The target was a SnoaL-like protein from Chloroflexota: MHSSHDLIERFWQTMSERRFEDLAVFLHDDFTCEWPQTRERIRGKENYIAVNANYPGEWTITIHRILASENEAVTLCTMAFQGQQETAISFFELRDSLIVKEVDYWPEPYTAPDWRAQWVEIMK

The starting binder was an antibody Fv, with heavy (H:) and light (L:) chains each numbered sequentially: VH: QVQLVQSGAEVKKPGSSVKVSCKASGGDFDELIFSWVRQAPGQGLEWMGGIYVFLDKPNYAQKFQGRVTITADESSAYMELSSLRSEDTAVYYCATKEWKDSASGKEYWGQGTLVTVSS VL: DIQMTQSPSTLSASVGDRVTITCRASQNVVYLLAWYQQKPGKAPNLLIYKASNLQTGVPSRFSGSGSGTEFTLTISSLQPDDLATYYCQQRFGLKTFGQGTKVEVK

Predicted complex (target, then binder):
Amino acid sequence: MHSSHDLIERFWQTMSERRFEDLAVFLHDDFTCEWPQTRERIRGKENYIAVNANYPGEWTITIHRILASENEAVTLCTMAFQGQQETAISFFELRDSLIVKEVDYWPEPYTAPDWRAQWVEIMK
Amino acid sequence: QVQLVQSGAEVKKPGSSVKVSCKASGGDFDELIFSWVRQAPGQGLEWMGGIYVFLDKPNYAQKFQGRVTITADESSAYMELSSLRSEDTAVYYCATKEWKDSASGKEYWGQGTLVTVSS
Amino acid sequence: DIQMTQSPSTLSASVGDRVTITCRASQNVVYLLAWYQQKPGKAPNLLIYKASNLQTGVPSRFSGSGSGTEFTLTISSLQPDDLATYYCQQRFGLKTFGQGTKVEVK
Repeated sequence: MHSSHDLIERFWQTMSERRFEDLAVFLHDDFTCEWPQTRERIRGKENYIAVNANYPGEWTITIHRILASENEAVTLCTMAFQGQQETAISFFELRDSLIVKEVDYWPEPYTAPDWRAQWVEIMK
Repeated sequence: QVQLVQSGAEVKKPGSSVKVSCKASGGDFDELIFSWVRQAPGQGLEWMGGIYVFLDKPNYAQKFQGRVTITADESSAYMELSSLRSEDTAVYYCATKEWKDSASGKEYWGQGTLVTVSS
Repeated sequence: DIQMTQSPSTLSASVGDRVTITCRASQNVVYLLAWYQQKPGKAPNLLIYKASNLQTGVPSRFSGSGSGTEFTLTISSLQPDDLATYYCQQRFGLKTFGQGTKVEVK
């Protein structure tokens, strides 16, 4: 039996290659996906696949970090298309060695404020 | 290249079970996604279920839920159908694709296994 | 389960004819649809995946189109080698095949 880390890695690889017909094998029958920033919830594997298969553009997903325990995981990914990038932070719950819940956040970059400039440096 | 070789034809009585094997060679077995498809004489194709070896989690068509069990070991996939009836007489195929190559559409099919259910 | 309905069930056409087979899904399957060819006594052979992508080695006279609930397989110029039964298969949910279309060459 493969680890939760390996399962999540394969899930993102399947997504990155837009192999949407293969996504369902990773997902529990009770699967939901939540997007708190828009207050949306996707119920079930079929709706999740439909949303992702209809997403515009051919995004490449780079996995920067996977932190996993037996029944939970968090990932940091970058999604890139034609010079544009989005950061995704995703939380996963596992049940029966399948993904039963996903929660996604897409933080936006913003300009560093001047008030603390004397105590920080700007990363390259 | 993956090659699939299925077990030989079987004659079974109603109410019994059959287990068909599908031995894979020539690929990375852990990467294979298997499907089982049957075809009754003169009839169309019917998807029964499948398994992704990496996850070791089968899924089943609703019609066969409760009667079919799909498993895999180190080199073979298996399909077991229980409570056999005469309408289960069919050729049973295994088919597979490599998970990493699924975008290319490459599929590999076994030769088929005739299962005859007669009293 | 998602039902797939093909039409026609049987067709006869002459060499060189344009042949069209349609497939209707009972619910939206996006573009997650495959077409298979099966010759008598043989295992099925994948022709088209994702509604319109030709499998490697499939002649260019075959093409697929459609999305959602309506899909079409077209053979632009029928050849004797195309004598077969053709099946659609949706791959959006638990996979299901259409009932098949038998193509006969006159």

All structures and effects on binding described here were computed, not measured.

## Trial 1: H:Trp99 and L:Lys95

Swapping H:Trp99 to Phe in CDR-H3 and L:Lys95 to Arg in CDR-L3 strengthened predicted binding. The smaller ring gave up a hydrogen bond to target Thr14 and contact with Gln13, but reached Phe26. Where the lysine had no lasting partner, arginine hydrogen-bonded to the backbone of target Glu21 and formed a salt bridge with Asp22. Either swap may have helped, and both entered the parent, the best design so far.

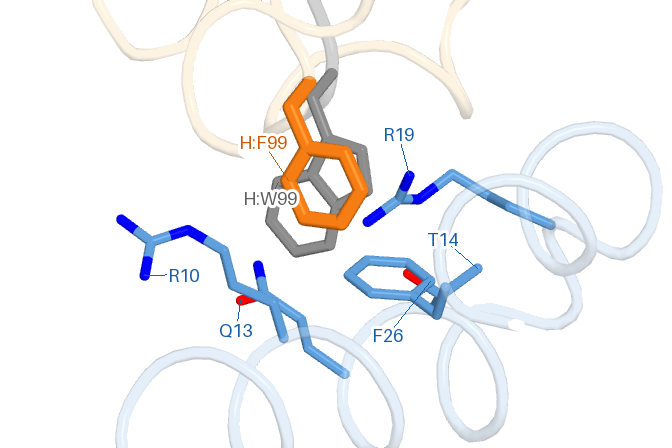
H:Trp99 (gray) to Phe (orange), with target Arg10, Gln13, Thr14, Arg19 and Phe26 in blue. In every panel, a dashed line is a polar contact in that particular model; the description keeps to bonds found in a majority of the models.

## Trial 2: H:Lys100

H:Lys100 to Glu, in CDR-H3, ranked about level with the parent and was not kept. Both side chains only grazed target Gln13, which may explain why reversing the charge mattered so little.

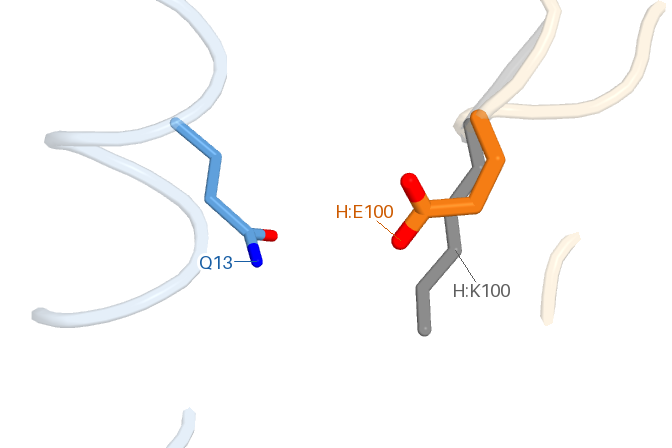
H:Lys100 to Glu, with target Gln13.

## Trial 3: CDR-H1, L1 and L3

H:Asp30 to Tyr, H:Glu31 to Tyr, L:Gln27 to Arg and L:Arg95 to Tyr together scored far below the parent. H:Tyr30 let go of target His2, H:Tyr31 replaced a salt bridge to Arg10 with a hydrogen bond and packing, and L:Tyr95 lost the bonds to Glu21 and Asp22. A new salt bridge from L:Arg27 to target Glu46 apparently could not compensate.

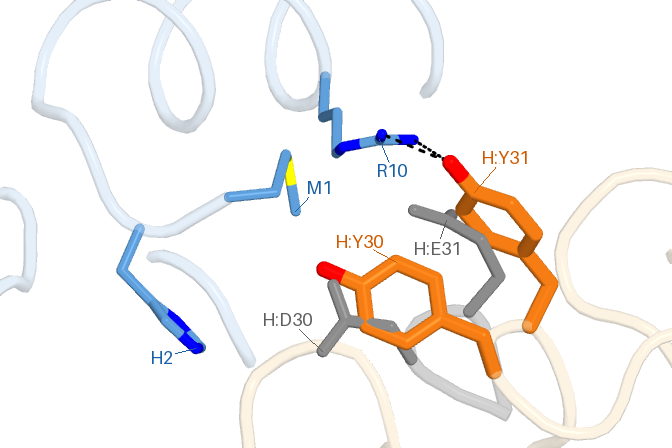
H:Glu31 to Tyr and H:Asp30 to Tyr, with target Met1, His2 and Arg10.

## Trial 4: L:Arg91

With L:Arg91 to His in CDR-L3, the design ranked far worse. Histidine still lay against target Glu21, but the salt bridge was gone. Being shorter and mostly neutral, it probably could not satisfy the carboxylate as arginine had.

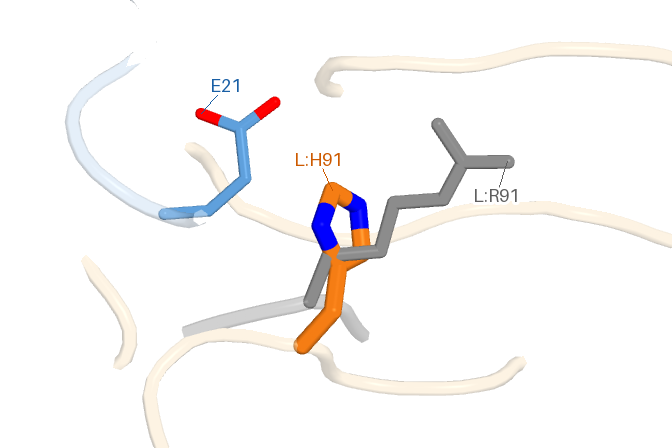
L:Arg91 to His, with target Glu21.

## Trial 5: L:Phe92

L:Phe92 to His, next along CDR-L3, came out behind in the prediction. Phenylalanine had covered Glu46, Ile49 and Ala50 on a target helix. Histidine gained a hydrogen bond to the Glu46 backbone but lost Ile49, and L:Gln27 lost its bond to Glu46. This partly apolar surface seemed to prefer the hydrophobic ring.

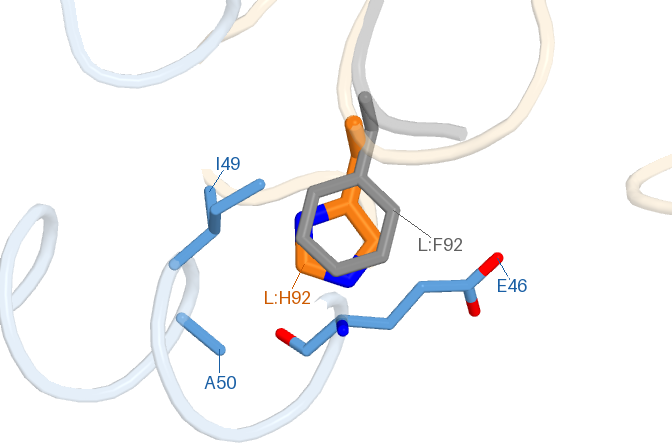
L:Phe92 to His, with target Glu46, Ile49 and Ala50.

## Trial 6: CDR-H2, H3 and L1

After H:Phe54 to Trp, H:Phe99 to His, H:Ser102 to Thr and L:Tyr31 to Leu, predicted binding was weaker. Tryptophan added hydrogen bonds to target His2, but H:His99 withdrew from Arg10 and Phe26, H:Thr102 only brushed Arg19, and L:Leu31 left Ala53. The lost packing plausibly outweighed the new bonds.

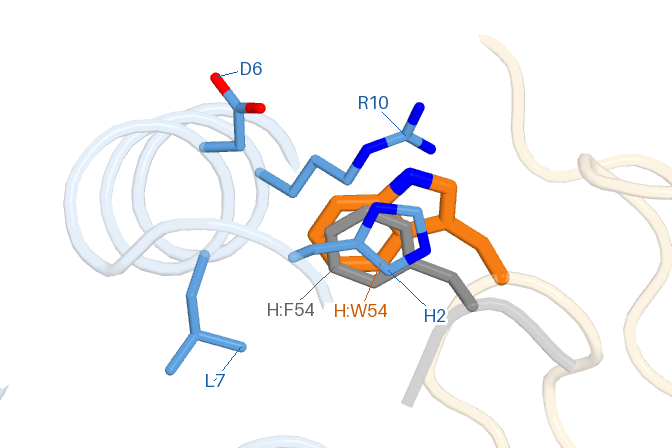
H:Phe54 to Trp, with target His2, Asp6, Leu7 and Arg10.

## Trial 7: L:Leu32

The CDR-L1 swap L:Leu32 to Tyr scored far below the parent. Leucine had rested on target Phe20, whereas tyrosine met Glu21, Ile49 and Ala53. Meanwhile L:Arg91 lost its packing and salt bridge with Glu21, suggesting that the bulky ring had displaced a more valuable neighbor.

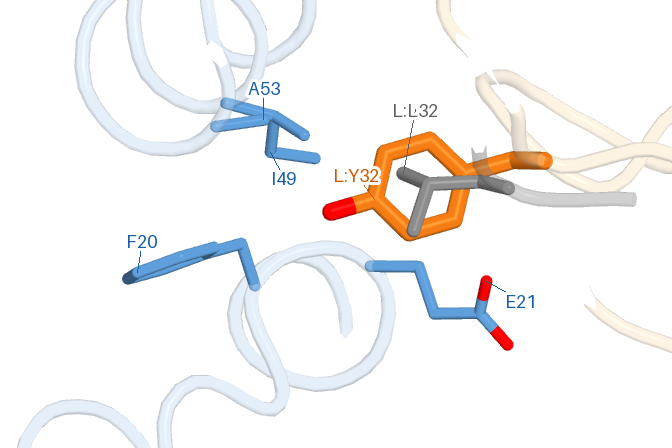
L:Leu32 to Tyr, with target Phe20, Glu21, Ile49 and Ala53.

## Trial 8: L:Gly93

L:Gly93 to Ser, in CDR-L3, came out ahead in the prediction and was carried forward. Glycine had scarcely reached target Glu46, while serine packed against it and formed a hydrogen bond. A small hydroxyl donor suits a carboxylate and probably explained the gain, although H:Ser102 also acquired a hydrogen bond to target Glu17.

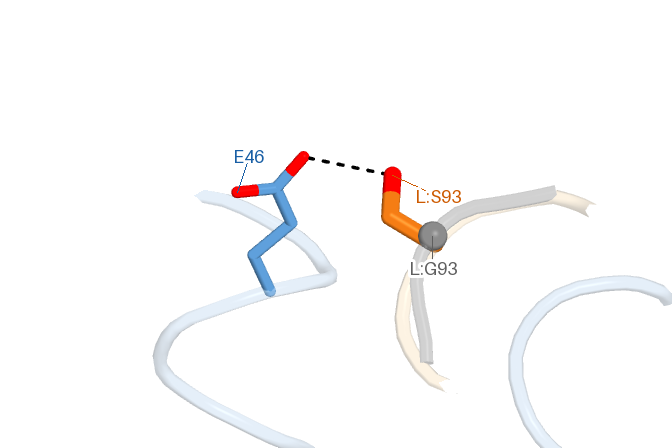
L:Gly93 to Ser, with target Glu46.

## Trial 9: CDR-H2, L1 and L3

Combining H:Phe54 to Leu, L:Tyr31 to Phe, L:Arg91 to Leu and L:Ser93 to Ala gave a design that ranked worse. H:Leu54 no longer covered target Asp6 and Leu7, though L:Phe31 added contact with Phe20. L:Leu91 and L:Ala93 still touched target Glu21 and Glu46, respectively, but their apolar side chains could not bond to these acids, a likely cost.

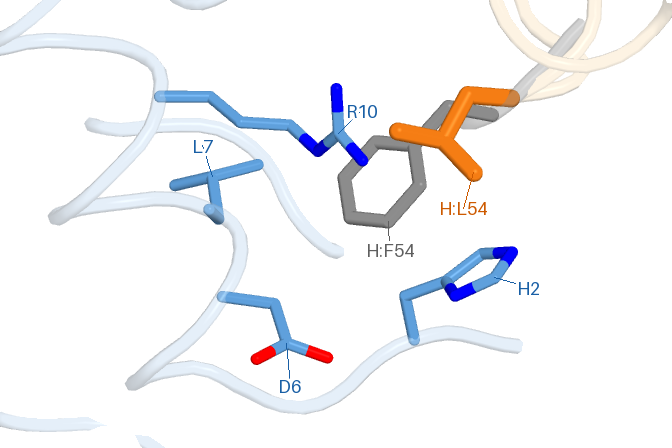
H:Phe54 to Leu, with target His2, Asp6, Leu7 and Arg10.

## Trial 10: CDR-H1, H2 and H3

H:Asp30 to Ser, H:Ile33 to Val, H:Lys57 to Arg and H:Lys100 to Glu jointly scored above the parent, and all were kept. H:Ser30 lost the hydrogen bond to target His2, and H:Val33 had no lasting contact. H:Arg57 exchanged lysine's bond to the target's Asp96 backbone for bonds to the Val25 and Leu27 backbone, a good use of its several donors, despite the positive Lys45 nearby.

H:Glu100 now formed a salt bridge with target Arg10, though close to the negative Glu17, and H:Tyr52 moved its hydrogen bond from Arg10 to Asp22. No single swap could be credited, and H:Glu100 alone had made no clear difference in an earlier parent.

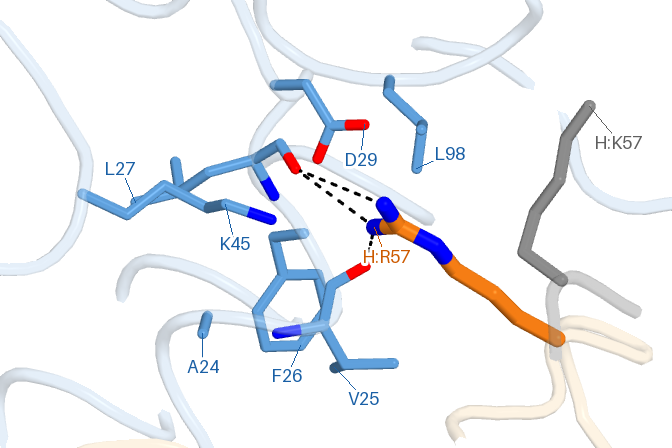
H:Lys57 to Arg, with target residues including Val25, Leu27, Lys45 and Leu98.

## Trial 11: CDR-H1, H2 and H3

With H:Glu31 to Val, H:Phe54 to Val, H:Phe99 to Arg and H:Glu100 to Ala, predicted binding was far weaker. Target Arg10 lost its salt bridges to the glutamates, Phe26 lost the rings that had covered it, and H:Arg99 found no stable partner. Charge pairing and hydrophobic contact vanished together, so their costs could not be separated.

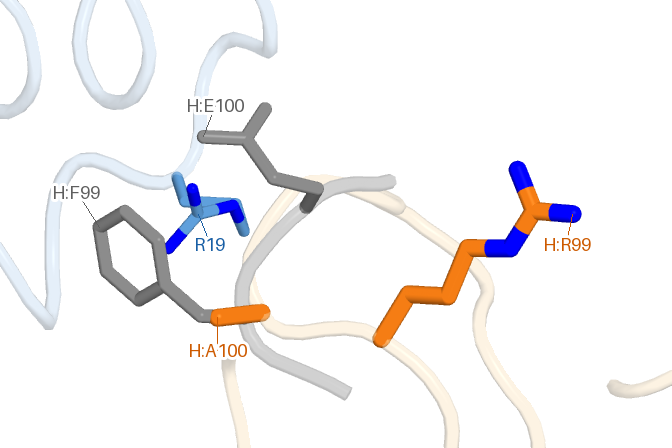
H:Phe99 to Arg and H:Glu100 to Ala, with target Arg19 and the old binder overlaid on the new pose.

## Trial 12: L:Tyr31 and L:Arg91

Pairing L:Tyr31 to Asp with L:Arg91 to Val put the design behind in the prediction. Aspartate lost the ring's contact with target Ala53, and valine touched Glu21 without a salt bridge. The result again fitted a need for positive charge beside Glu21, though either swap could have contributed.

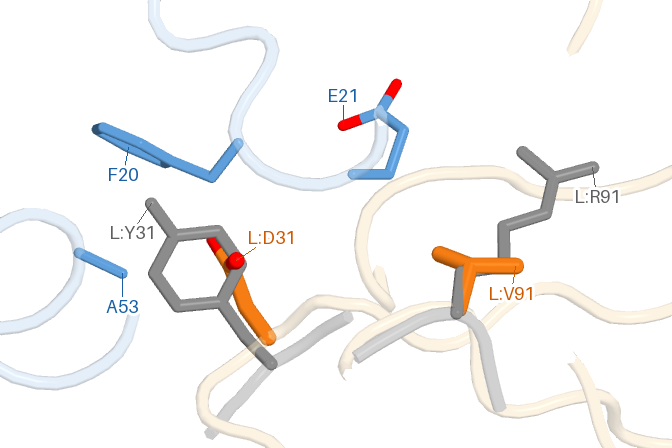
L:Arg91 to Val and L:Tyr31 to Asp, with target Phe20, Glu21 and Ala53.

## Trial 13: H:Arg57 and L:Leu32

H:Arg57 to Asp with L:Leu32 to Ile ranked worse. Aspartate, short and lacking side-chain donors, lost the target backbone bonds and the contact with Leu98. Isoleucine lay against target Glu21 instead of Phe20, presumably a poorer match for a hydrocarbon.

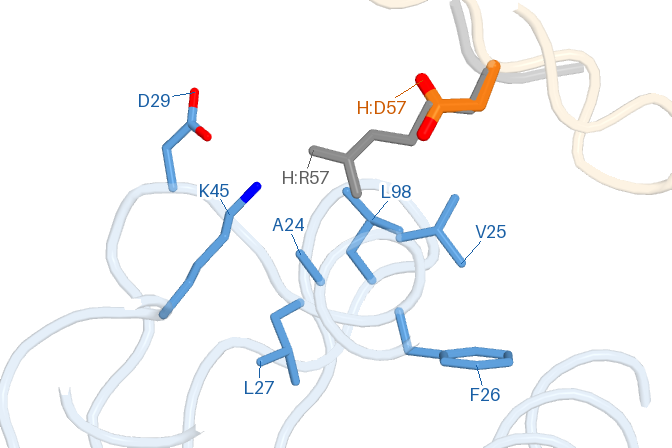
H:Arg57 to Asp, with target residues including Val25, Leu27, Asp29 and Leu98.

## Trial 14: H:Tyr52 and L:Lys50

The swaps H:Tyr52 to His in CDR-H2 and L:Lys50 to Gln in CDR-L2 scored below the parent. Glutamine kept the bond to the target's Arg18 backbone and added one to Glu21. Histidine, however, lost target Asp22, and H:Phe54, H:Leu55 and H:Arg57 also shed contacts. A loosened CDR-H2 or the removal of lysine's charge may have been responsible.

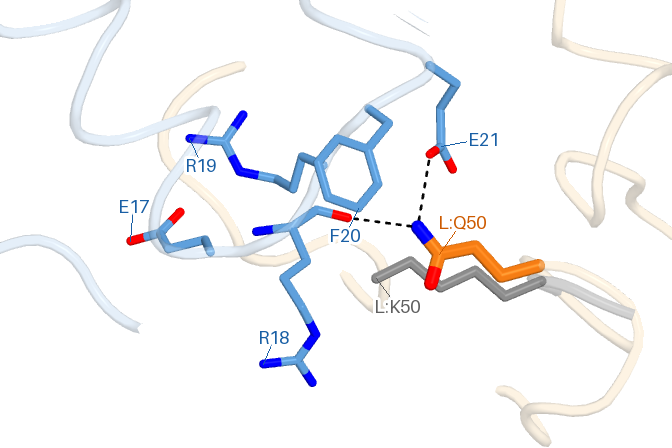
L:Lys50 to Gln, with target Glu17 through Glu21.

## Trial 15: H:Lys97

H:Lys97 to Arg, in CDR-H3, left predicted binding about the same, and the parent stood. Lysine had bridged target Glu21 and Asp22, while arginine paired only with Asp22. H:Phe99 gained packing with target Arg19, and H:Glu100 lost both its Arg10 salt bridge and its proximity to Glu17. These changes may have cancelled out.

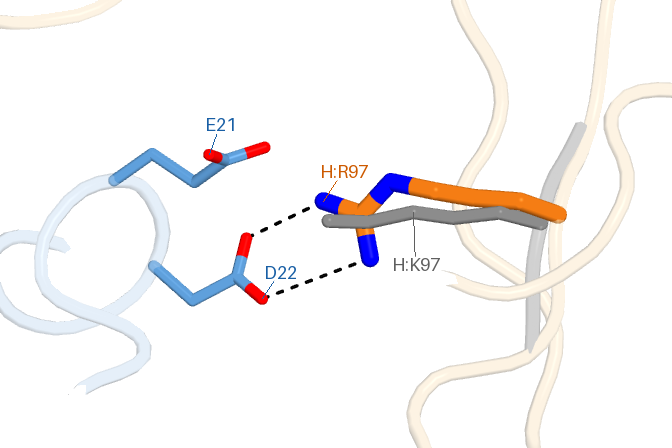
H:Lys97 to Arg, with target Glu21 and Asp22.

## Trial 16: CDR-H2, H3 and L3

A design carrying H:Arg57 to Phe, H:Asp101 to Asn, L:Arg91 to Tyr and L:Arg95 to Trp ranked far worse. The rings reproduced none of the arginines' hydrogen bonds or salt bridges, and H:Lys97 also lost its bridge to target Glu21. A new bond from the H:Asn101 backbone to target Glu17 seemed a poor return.

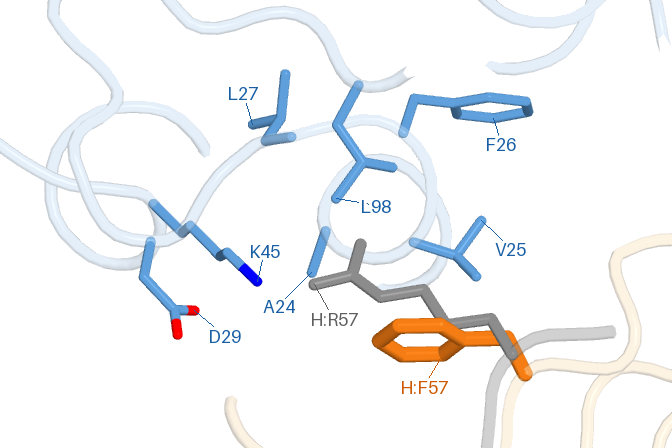
H:Arg57 to Phe, with target residues including Val25, Leu27 and Leu98.

## What the predictions favored

The best design came from trial 10 and ranked far better than the start, with a confidently predicted interface. It carried H:Asp30 to Ser, H:Ile33 to Val, H:Lys57 to Arg, H:Trp99 to Phe, H:Lys100 to Glu, L:Gly93 to Ser and L:Lys95 to Arg.

Its sequence was: VH: QVQLVQSGAEVKKPGSSVKVSCKASGGDFSELVFSWVRQAPGQGLEWMGGIYVFLDRPNYAQKFQGRVTITADESSAYMELSSLRSEDTAVYYCATKEFEDSASGKEYWGQGTLVTVSS VL: DIQMTQSPSTLSASVGDRVTITCRASQNVVYLLAWYQQKPGKAPNLLIYKASNLQTGVPSRFSGSGSGTEFTLTISSLQPDDLATYYCQQRFSLRTFGQGTKVEVK

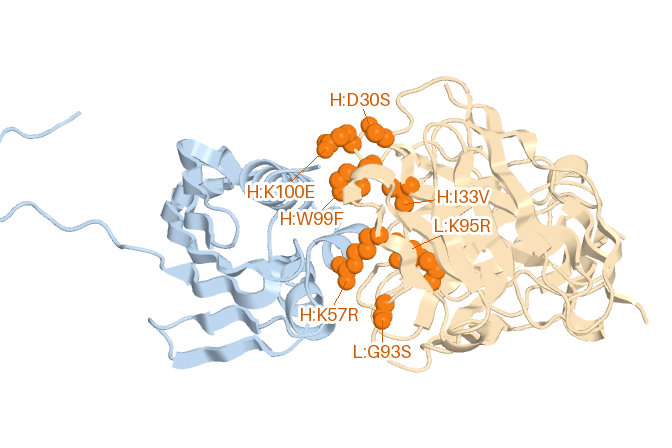
The final complex, with the target pale blue, the binder pale orange and side chains that differ from the start as orange spheres.

The predictions favored positive side chains around target Glu21 and Asp22, most clearly L:Arg91, joined by L:Arg95 and either lysine or arginine at H:97. On the target helix bearing Glu46, single swaps supported a hydrophobic ring at L:92 and a small hydrogen-bond donor at L:93. Beside target Phe20, leucine was preferred at L:32.

Evidence from combined swaps was less direct. It pointed to phenylalanines at H:54 and H:99 against target Phe26, tyrosines at H:52 by Asp22 and L:31 by Ala53, arginine at H:57 for the target backbone, and acidic partners such as H:Glu31 for Arg10.

The changes to avoid, by these predictions, were replacing the interface arginines with uncharged or acidic residues, crowding L:Arg91 with a bulky neighbor, and giving up hydrophobic packing for an extra hydrogen bond.